A tryptophan on a helix, with a pair of aspartates about a turn farther along, is the most distinctive residue of this site. The target is a RelE/ParE family toxin from a type II toxin-antitoxin system of Caulobacterales, and the binder is an antibody Fv. Every structure and every effect on binding here is computed rather than measured.

Target sequence: MAPPQVVRSAMARRDLRGLYAWIVDDSGLERAEAVVARIEAALNRLARRPLMGRVRQDYVGHPRSFSVRPWLIVYDPLPDEAGIQVLRILDSRQDIAALMGKKS

Starting design: VH: QLQLQESGPGLVKPSETLTLTCTVSGGSVITRGIVRVWIRQPPGKGLEWIGHINHGGSAYYNPSLKSRVTVSVDTSKNQFSLKLNSVAATDTALYYCARGRRAYKDLHIDIWGQGTLVTVSS VL: QSALTQPASVSGSPGQSITISCTGTSSDVLRDGIVSWYQQHPGKAPELMIYKTSTRPSGVSDRFSGSKSGNTASLTISGLQAEDEADYYCSSLLERNLLVFGGGTKLTVL

Predicted structure:
């Protein structure tokens, strides 16, 4: 069996680079690496169990979400539960509905 | 309840250095998620961000002022300060110190000082 | 020249609703941005009215609401009252920790 995949969208890659840079500036390199490691561990867990995250019918495209406090991973399962496609990695303190295109 | 009080000269001569101090009471000048901000407003005009210091100690400045401005924190006195070198008439403004709440990609000002008018005149 | 553009003035009659816009000067400026709004009465310091684009601080009337669509944020004031007459500023934290204010909008209540 092929290992489960984590596919990162262009936006998700930008999100991760941006949050890493911000944490380095705010709290230093060691803290930033620890946070990214927690996010990467969560992505690997989701890849093994792609349906574990909550379906967000309130976001355009009805993606799934999974919390790694204070961060929110927004993703879609890949076909046949082969892994995940990461759409966004956002700070839960942002207006996520505005960023994801909330329906009225 | 946290309060901010600006102090410093009301009149500064051209080419001199403006120094303003903000005294923080009812809270700490260094707190996670809190930044210290300087904002000014020329008479009859809009708000202009001067600079701020993030919790981790990194300072950021308006590019139009960056060569002349320094913002600093003195934790022993629970104060933060603004230093603006080589002032000119266009630096005449009402100067506010402020508390900002900082998160990833967000900074908003939830507490403002009362403002202190600084006039640059010979 | 601010990276955030607001109309110079807007007006409305008591009881009406009005909307003040805040648009990035380039199409990407506010797309992922988070917007705050401030009210300033003459001779007073600004007051935070909206943060996180659409959240009201405690003590701010529910007549004030914020939203964003793409590169434009909006402050809507319903049930206009005389005390709403003030200057209004949007702001956002842009890349590289640059805090920017819009040019301000004078609201007149007729």
């Amino acid at each position: 069996m092929a290992p489960p995949q984590v596919v990162r969208s262009a936006m998700a890659r930008r999100d991760l680079r941006g949050l890493y840079a911000w944490i380095v500036d705010d709290s230093g390199l060691e803290r930033a690496e620890a946070v990214v490691a927690r996010i990467e561990a969560a992505l690997n867990r989701l890849a093994r169990r792609p349906l574990m995250g909550r379906v967000r019918q309130d976001y355009v495209g009805h993606p799934r979400s999974f919390s790694v406090r204070p961060w929110l991973i927004v993703y879609d399962p890949l076909p046949d539960e082969a892994g995940i496609q990461v759409l966004r990695i956002l700070d839960s303190r942002q207006d996520i509905a505005a960023l994801m295109g909330k329906k009225s | 309840q946290l309060q901010l009080q600006e102090s410093g000269p009301g009149l500064v001569k051209p080419s001199e250095t403006l120094t303003l101090t903000c005294t923080v009471s009812g809270g700490s000048v260094i707190t996670r998620g809190i930044v210290r901000v300087w904002i000014r407003q020329p008479p009859g005009k809009g708000l202009e961000w001067i600079g701020h210091i993030n919790h981790g100690g990194s300072a950021y400045y308006n590019p139009s002022l960056k060569s002349r401005v320094t913002v600093s924190v003195d934790t022993s006195k629970n104060q933060f300060s603004l230093k603006l070198n080589s002032v000119a008439a266009t630096d005449t403004a009402l100067y506010y110190c402020a508390r900002g709440r900082r998160a990833y990609k967000d900074l908003h000002i939830d507490i403002w000082g009362q403002g202190t008018l600084v006039t640059v005149s010979s | 020249q601010s990276a955030l553009t607001q109309p110079a003035s807007v007006s409305g009659s008591p009881g009406q609703s009005i909307t003040i816009s805040c648009t990035g000067t380039s199409s990407d400026v506010l797309r992922d941005g988070i917007v705050s709004w401030y009210q300033q009465h003459p001779g007073k310091a600004p007051e935070l009215m909206i943060y996180k684009t659409s959240t009201r601080p405690s003590g701010v009337s529910d007549r004030f609401s914020g939203s964003k669509s793409g590169n434009t944020a909006s402050l809507t004031i319903s049930g206009l009252q005389a005390e709403d007459e003030a200057d209004y500023y949007c702001s956002s934290l842009l890349e590289r920790n640059l805090l920017v204010f819009g040019g301000g909008t004078k609201l007149t209540v007729l």

Binder residues carry H: or L: for the heavy or light chain, and target residues have no prefix. Numbering runs sequentially along each chain and follows no antibody scheme.

In the starting model, H:Tyr104 of CDR-H3 lies against Gly18, Leu19, Trp22, Trp71 and Asp91, while H:Arg102 leans on Trp22. In CDR-H2, H:Asn54, H:Ser58 and H:Tyr60 hydrogen-bond to Asp25. Each variant is made from, and compared with, the best design so far, called the incumbent.

Introduced into the binder, H:Ser58→Thr, H:Tyr104→Gly and L:Arg31→Gly compromise predicted affinity. The variant cannot be placed reliably on the target, so we reason from the old contacts. Glycine removes the ring that lay against both tryptophans, a likely cost. However, threonine may also disturb the bond to Asp25, and L:Arg31 was grazing Leu99, so the blame cannot be assigned.

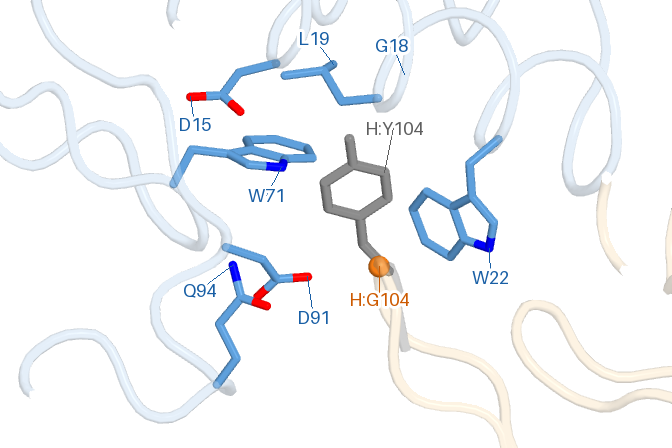
H:Tyr104→Gly near Leu19, Trp22, Trp71 and Asp91, with the old side chain in gray, the new residue in orange and target residues in blue. Here and below, any dashes link polar atoms that lie close in one sampled model; the discussion ignores those that don't recur across predictions.

Predicted affinity following H:Arg102→Leu, L:Asp32→Val and L:Lys52→Trp turns out lower. The original residues rest on Trp22, form a salt bridge with Arg88 and lie against Arg93, respectively. No dependable pose emerges. Each mutation trades a charge for a hydrophobic group, and valine in CDR-L1 cannot keep the salt bridge.

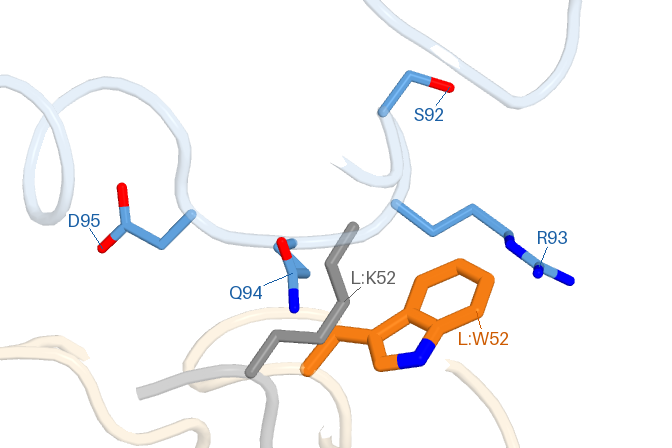
L:Lys52→Trp beside Ser92, Arg93, Gln94 and Asp95.

When H:Ser58→Asp and L:Asp32→Asn are introduced into the incumbent, modelled binding declines. The pose is uncertain, but electrostatics offers a plausible reading. The first mutation puts a carboxylate where a hydroxyl bonded to Asp25, and the second neutralizes the partner of Arg88.

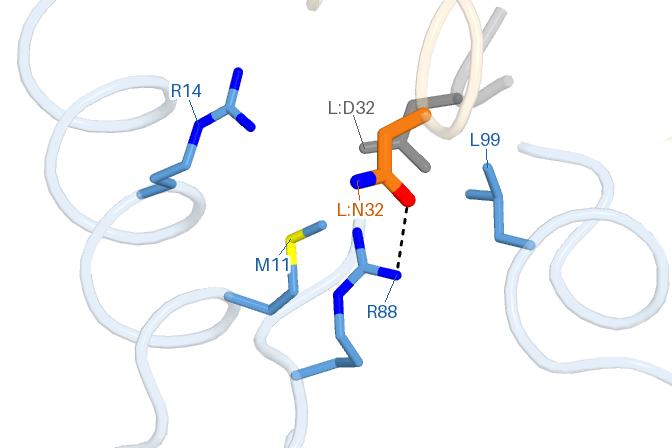
L:Asp32→Asn among Met11, Arg14, Arg88 and Leu99.

Introduced together, H:Ile34→Tyr and H:Tyr60→His give an improved predicted affinity. Position H:34, in CDR-H1, has no persistent target contact before or after. Histidine keeps the tyrosine's hydrogen bond to Asp25, though not its packing in this model, and H:Arg101 comes near the similarly charged Arg93. These contacts do not explain the gain. Both mutations pass into the new incumbent.

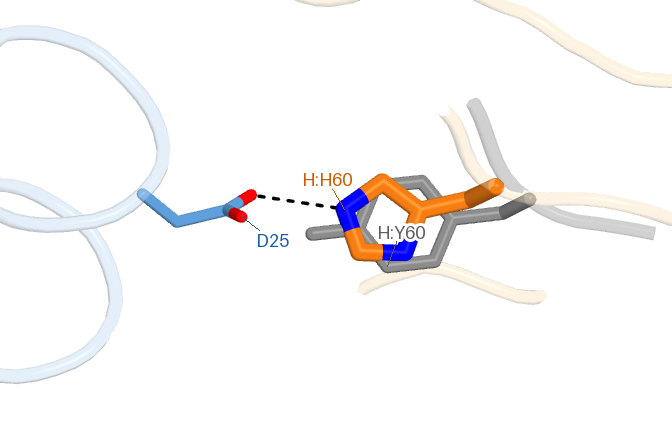
H:Tyr60→His next to Asp25.

Computed affinity following H:Tyr104→Ala and L:Asn97→His turns out much lower. In the incumbent, the tyrosine supplements its packing with a hydrogen bond to the Leu19 backbone, and its own backbone bonds to Asp91. L:Asn97, in CDR-L3, only brushes Asp25. The variant finds no convincing pose, probably because a methyl group cannot fill the space of a ring, although the histidine may contribute.

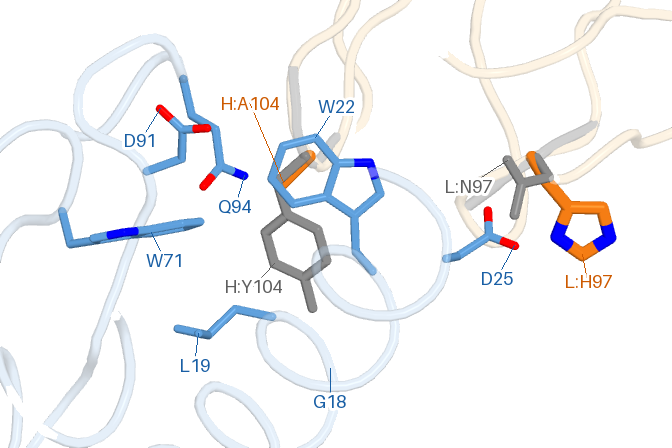
H:Tyr104→Ala and L:Asn97→His, laid onto the earlier design's pose, with Trp22, Asp25, Trp71 and Asp91.

When H:Arg102→Tyr and L:Asp32→Ile enter the incumbent, predicted binding declines sharply. The arginine was lying against Trp22, and the aspartate, in this incumbent, against Leu99. An aromatic ring and an aliphatic chain sound like suitable partners for those residues, yet no reliable complex results. Shape or charge may matter more here than added hydrophobicity.

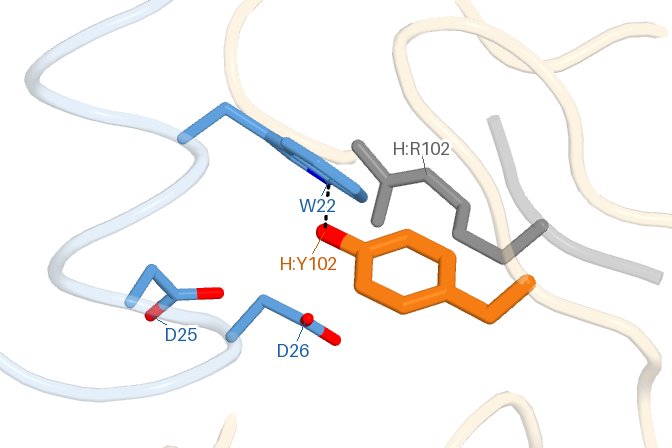
H:Arg102→Tyr near Trp22, Asp25 and Asp26.

Introduced into the binder, H:Ala103→Val, H:Tyr104→Trp and L:Arg96→Val give a greatly improved predicted affinity. The indole keeps the tyrosine's packing partners and also reaches Asp15, Ile89 and Leu90. Position H:103 leaves Arg93 for a light touch on Trp22. In CDR-L3, valine skims Ala21 and Trp22 much as arginine did, but without bringing a charge to this nonpolar patch.

Elsewhere, H:Arg32 gains a salt bridge with Asp26, H:His55 settles against Asp26, and H:Asn54 switches from the side chain of Asp25 to its backbone. H:Gly56 loses a backbone bond to Asp26, and L:Lys52 stops packing against Arg93. No single mutation can claim the gain, and all three are carried forward.

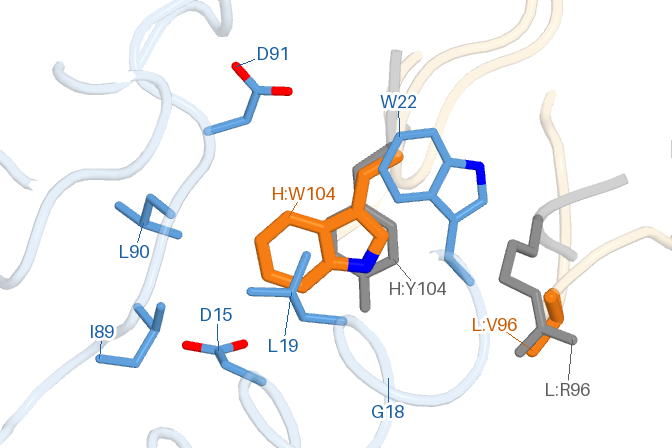
H:Tyr104→Trp and L:Arg96→Val with Asp15, Leu19, Trp22, Ile89 and Leu90.

Expected affinity following H:Arg32→Ser and L:Lys52→Glu turns out far lower. H:Arg32, in CDR-H1, pairs with Asp26 and hydrogen-bonds to Ser27, while L:Lys52, in CDR-L2, bonds to the Arg93 backbone. Serine lacks arginine's reach and charge, and glutamate cannot donate a hydrogen bond as lysine does. Either loss could explain why the variant has no well-defined pose.

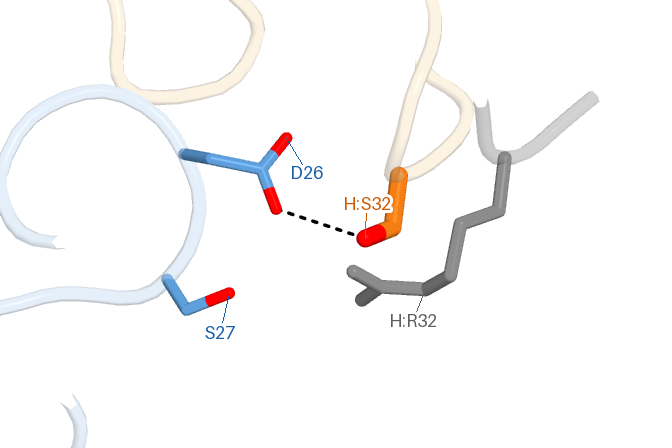
H:Arg32→Ser beside Asp26 and Ser27.

When H:Trp104→Phe and L:Ile34→Val are introduced, modelled binding falls steeply. Phenylalanine still meets Leu19, Trp22, Trp71 and Asp91, but gives up Asp15, Gly18, Ile89 and Leu90. The shorter valine in CDR-L1 no longer holds Gln94. H:His55 also lets go of Asp26, and new contacts from H:Asn54 to the Asp25 side chain and from L:Val96 to Ala21 apparently fail to compensate. Trimming both side chains may leave the interface underfilled.

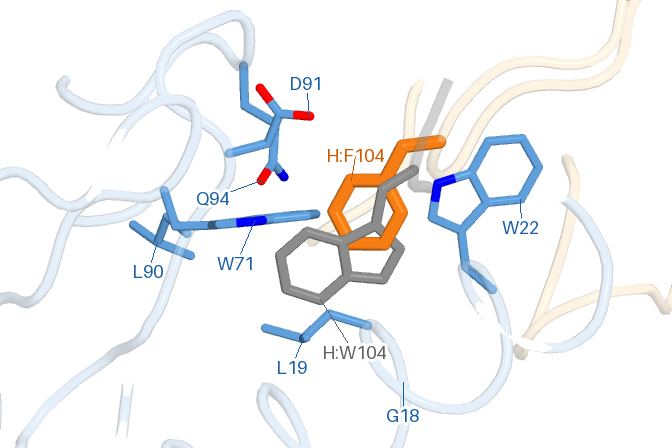
H:Trp104→Phe among Gly18, Leu19, Trp22, Trp71 and Leu90.

Introduced into the binder, H:Asn54→Ser, L:Ile34→Leu and L:Ser54→Ile leave predicted affinity roughly conserved. The new serine bonds to the side chain of Asp25 instead of its backbone, and leucine maintains the contact with Gln94. In CDR-L2, isoleucine replaces a hydrogen bond to Asp95 with packing. H:Gly56 regains its backbone bond to Asp26 as H:Trp104 loses Asp91. The exchanges seem to balance, and the incumbent stays.

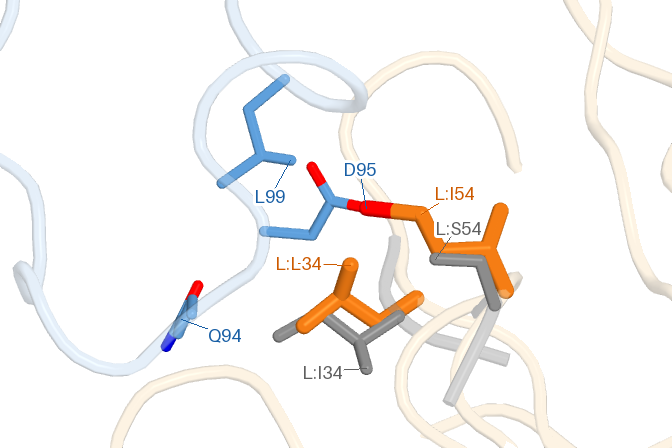
L:Ile34→Leu and L:Ser54→Ile near Gln94, Asp95 and Leu99.

Computed affinity following H:Asn54→Arg and H:Lys105→Asp turns out much lower. H:Lys105, in CDR-H3, forms a salt bridge with Asp15 while sitting near Arg88. Reversing its charge might suit Arg88, but should repel Asp15. Arginine may also be too bulky where asparagine bonded to the Asp25 backbone. With no trustworthy pose, both explanations remain open.

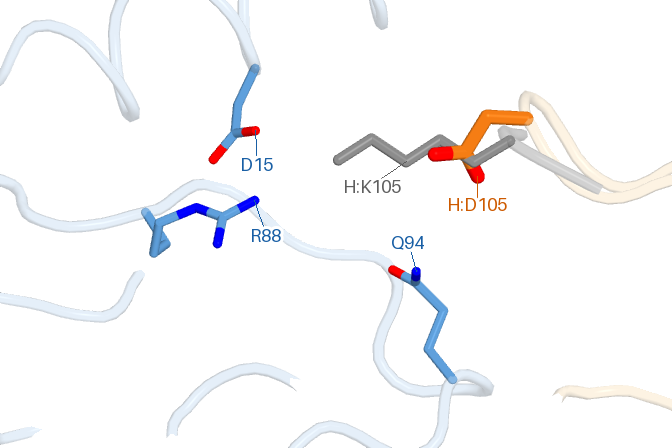
H:Lys105→Asp, laid onto the earlier design's pose, with Asp15, Arg88 and Gln94.

When H:Arg102→Tyr, L:Ile34→Val and L:Ser54→Thr enter the incumbent, predicted binding drops heavily. The old residues graze Trp22, rest on Gln94 and hydrogen-bond to Asp95, respectively, and the new ones cannot be placed with confidence. The first two mutations have each appeared in another large loss, which casts suspicion on them without isolating either.

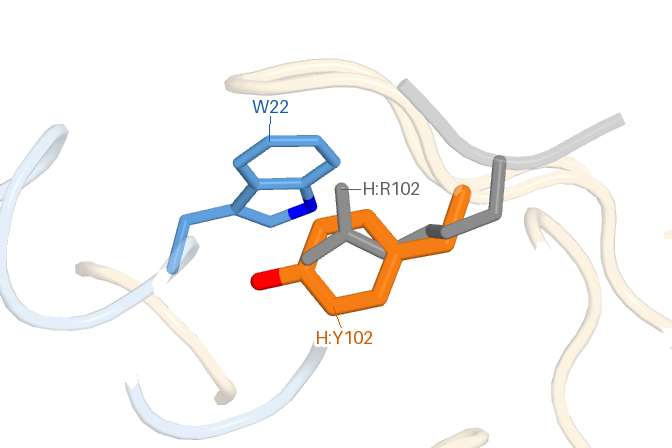
H:Arg102→Tyr next to Trp22.

Introduced together, H:Trp104→Asn and L:Asp32→Phe severely compromise predicted affinity. No clear pose survives. A small amide is probably a poor substitute for an indole against Leu19, Trp22 and Trp71. Phenylalanine removes a negative charge near Asp15, but also forfeits the salt bridge to Arg88.

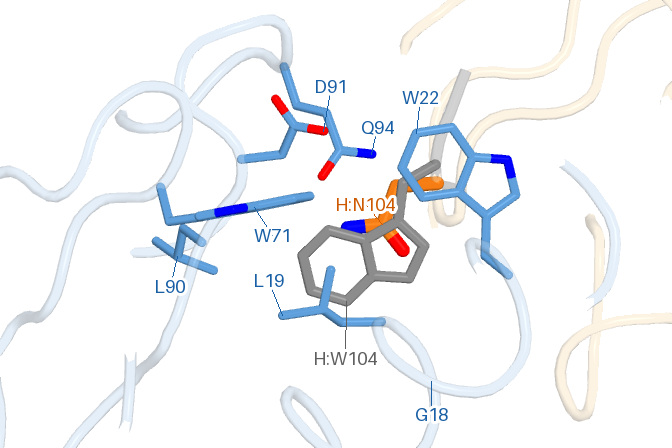
H:Trp104→Asn among Leu19, Trp22, Trp71 and Asp91.

Modelled affinity following H:Val103→Ser and H:Trp104→Tyr turns out higher. Serine, like valine, only brushes Trp22. Tyrosine returns to Gly18, Leu19, Trp22, Trp71 and Asp91, covering less than tryptophan did. L:Val96 closes onto Ala21, while L:Ile34 leaves Gln94. The contacts offer no clear reason for the gain, and both mutations join the incumbent. With tyrosine back at H:104, the net advance over the earlier tyrosine-bearing incumbent must come from H:103, L:96 or both.

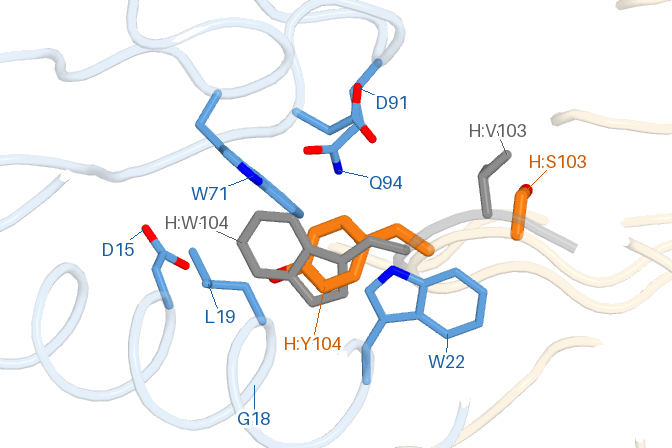
H:Trp104→Tyr and H:Val103→Ser with Gly18, Leu19, Trp22, Trp71 and Asp91.

When H:Arg32→Tyr and L:Val96→Met are introduced, predicted binding declines greatly. Tyrosine makes no lasting contact where arginine held Asp26 and Ser27, and methionine lies on Gly18 and Trp22 rather than Ala21. The pose shifts, taking H:Asn54 off the Asp25 backbone and H:His55 off Asp26. H:Gly56 and H:Tyr104 gain bonds to the target backbone and H:Lys105 meets Gln94, seemingly too little in return. The lost salt bridge, the longer side chain at L:96, or both may drive the shift, and neither mutation is kept.

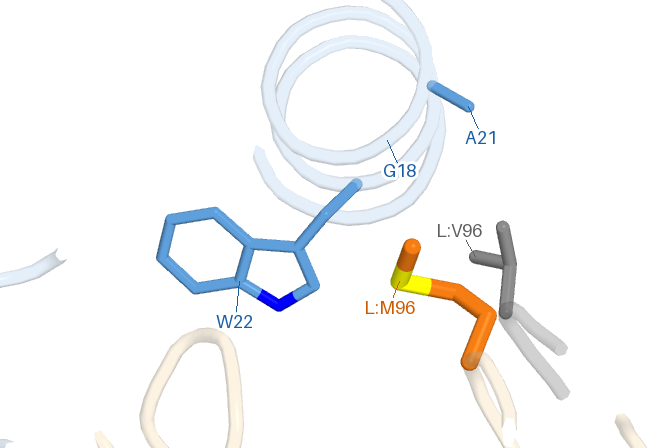
L:Val96→Met beside Gly18, Ala21 and Trp22.

The best design overall therefore differs from the start by H:Ile34→Tyr, H:Tyr60→His, H:Ala103→Ser and L:Arg96→Val, and is predicted to bind far better.

Final design: VH: QLQLQESGPGLVKPSETLTLTCTVSGGSVITRGYVRVWIRQPPGKGLEWIGHINHGGSAHYNPSLKSRVTVSVDTSKNQFSLKLNSVAATDTALYYCARGRRSYKDLHIDIWGQGTLVTVSS VL: QSALTQPASVSGSPGQSITISCTGTSSDVLRDGIVSWYQQHPGKAPELMIYKTSTRPSGVSDRFSGSKSGNTASLTISGLQAEDEADYYCSSLLEVNLLVFGGGTKLTVL

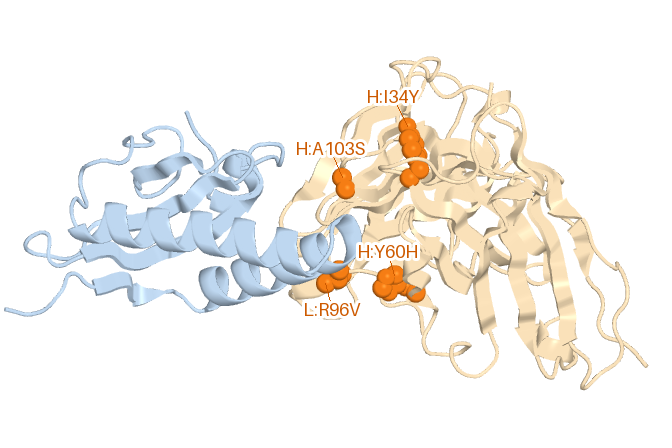
The whole final complex, with the target in pale blue, the binder in pale orange and side chains that differ from the start as orange spheres.

What does this target want from a binder? Because the mutations come in groups, each positional preference is an inference. The predictions favor a large aromatic residue with a polar group, tyrosine or tryptophan, at H:104, against Gly18, Leu19, Trp22, Trp71 and Asp91. Beside it, they favor arginine at H:102 on Trp22 and a compact valine at L:96 on Ala21. H:Ser103 and H:Tyr34 belong to the best combination without an evident contact role.

Around Asp25 and Asp26, the predictions favor hydrogen-bonding side chains at H:54, H:55, H:58, H:60 and L:97, with H:Arg32 supplying a positive charge. They also favor keeping L:Asp32 opposite Arg88, and the lysines at H:105 and L:52. Positions H:54, L:34 and L:54 show some latitude, although valine at L:34 appears only in losing variants. The changes to avoid, by these predictions, are smaller residues at H:104 (even phenylalanine), an acid or a bulky arginine in CDR-H2 beside Asp25, and replacement of the charged residues around the aromatic center.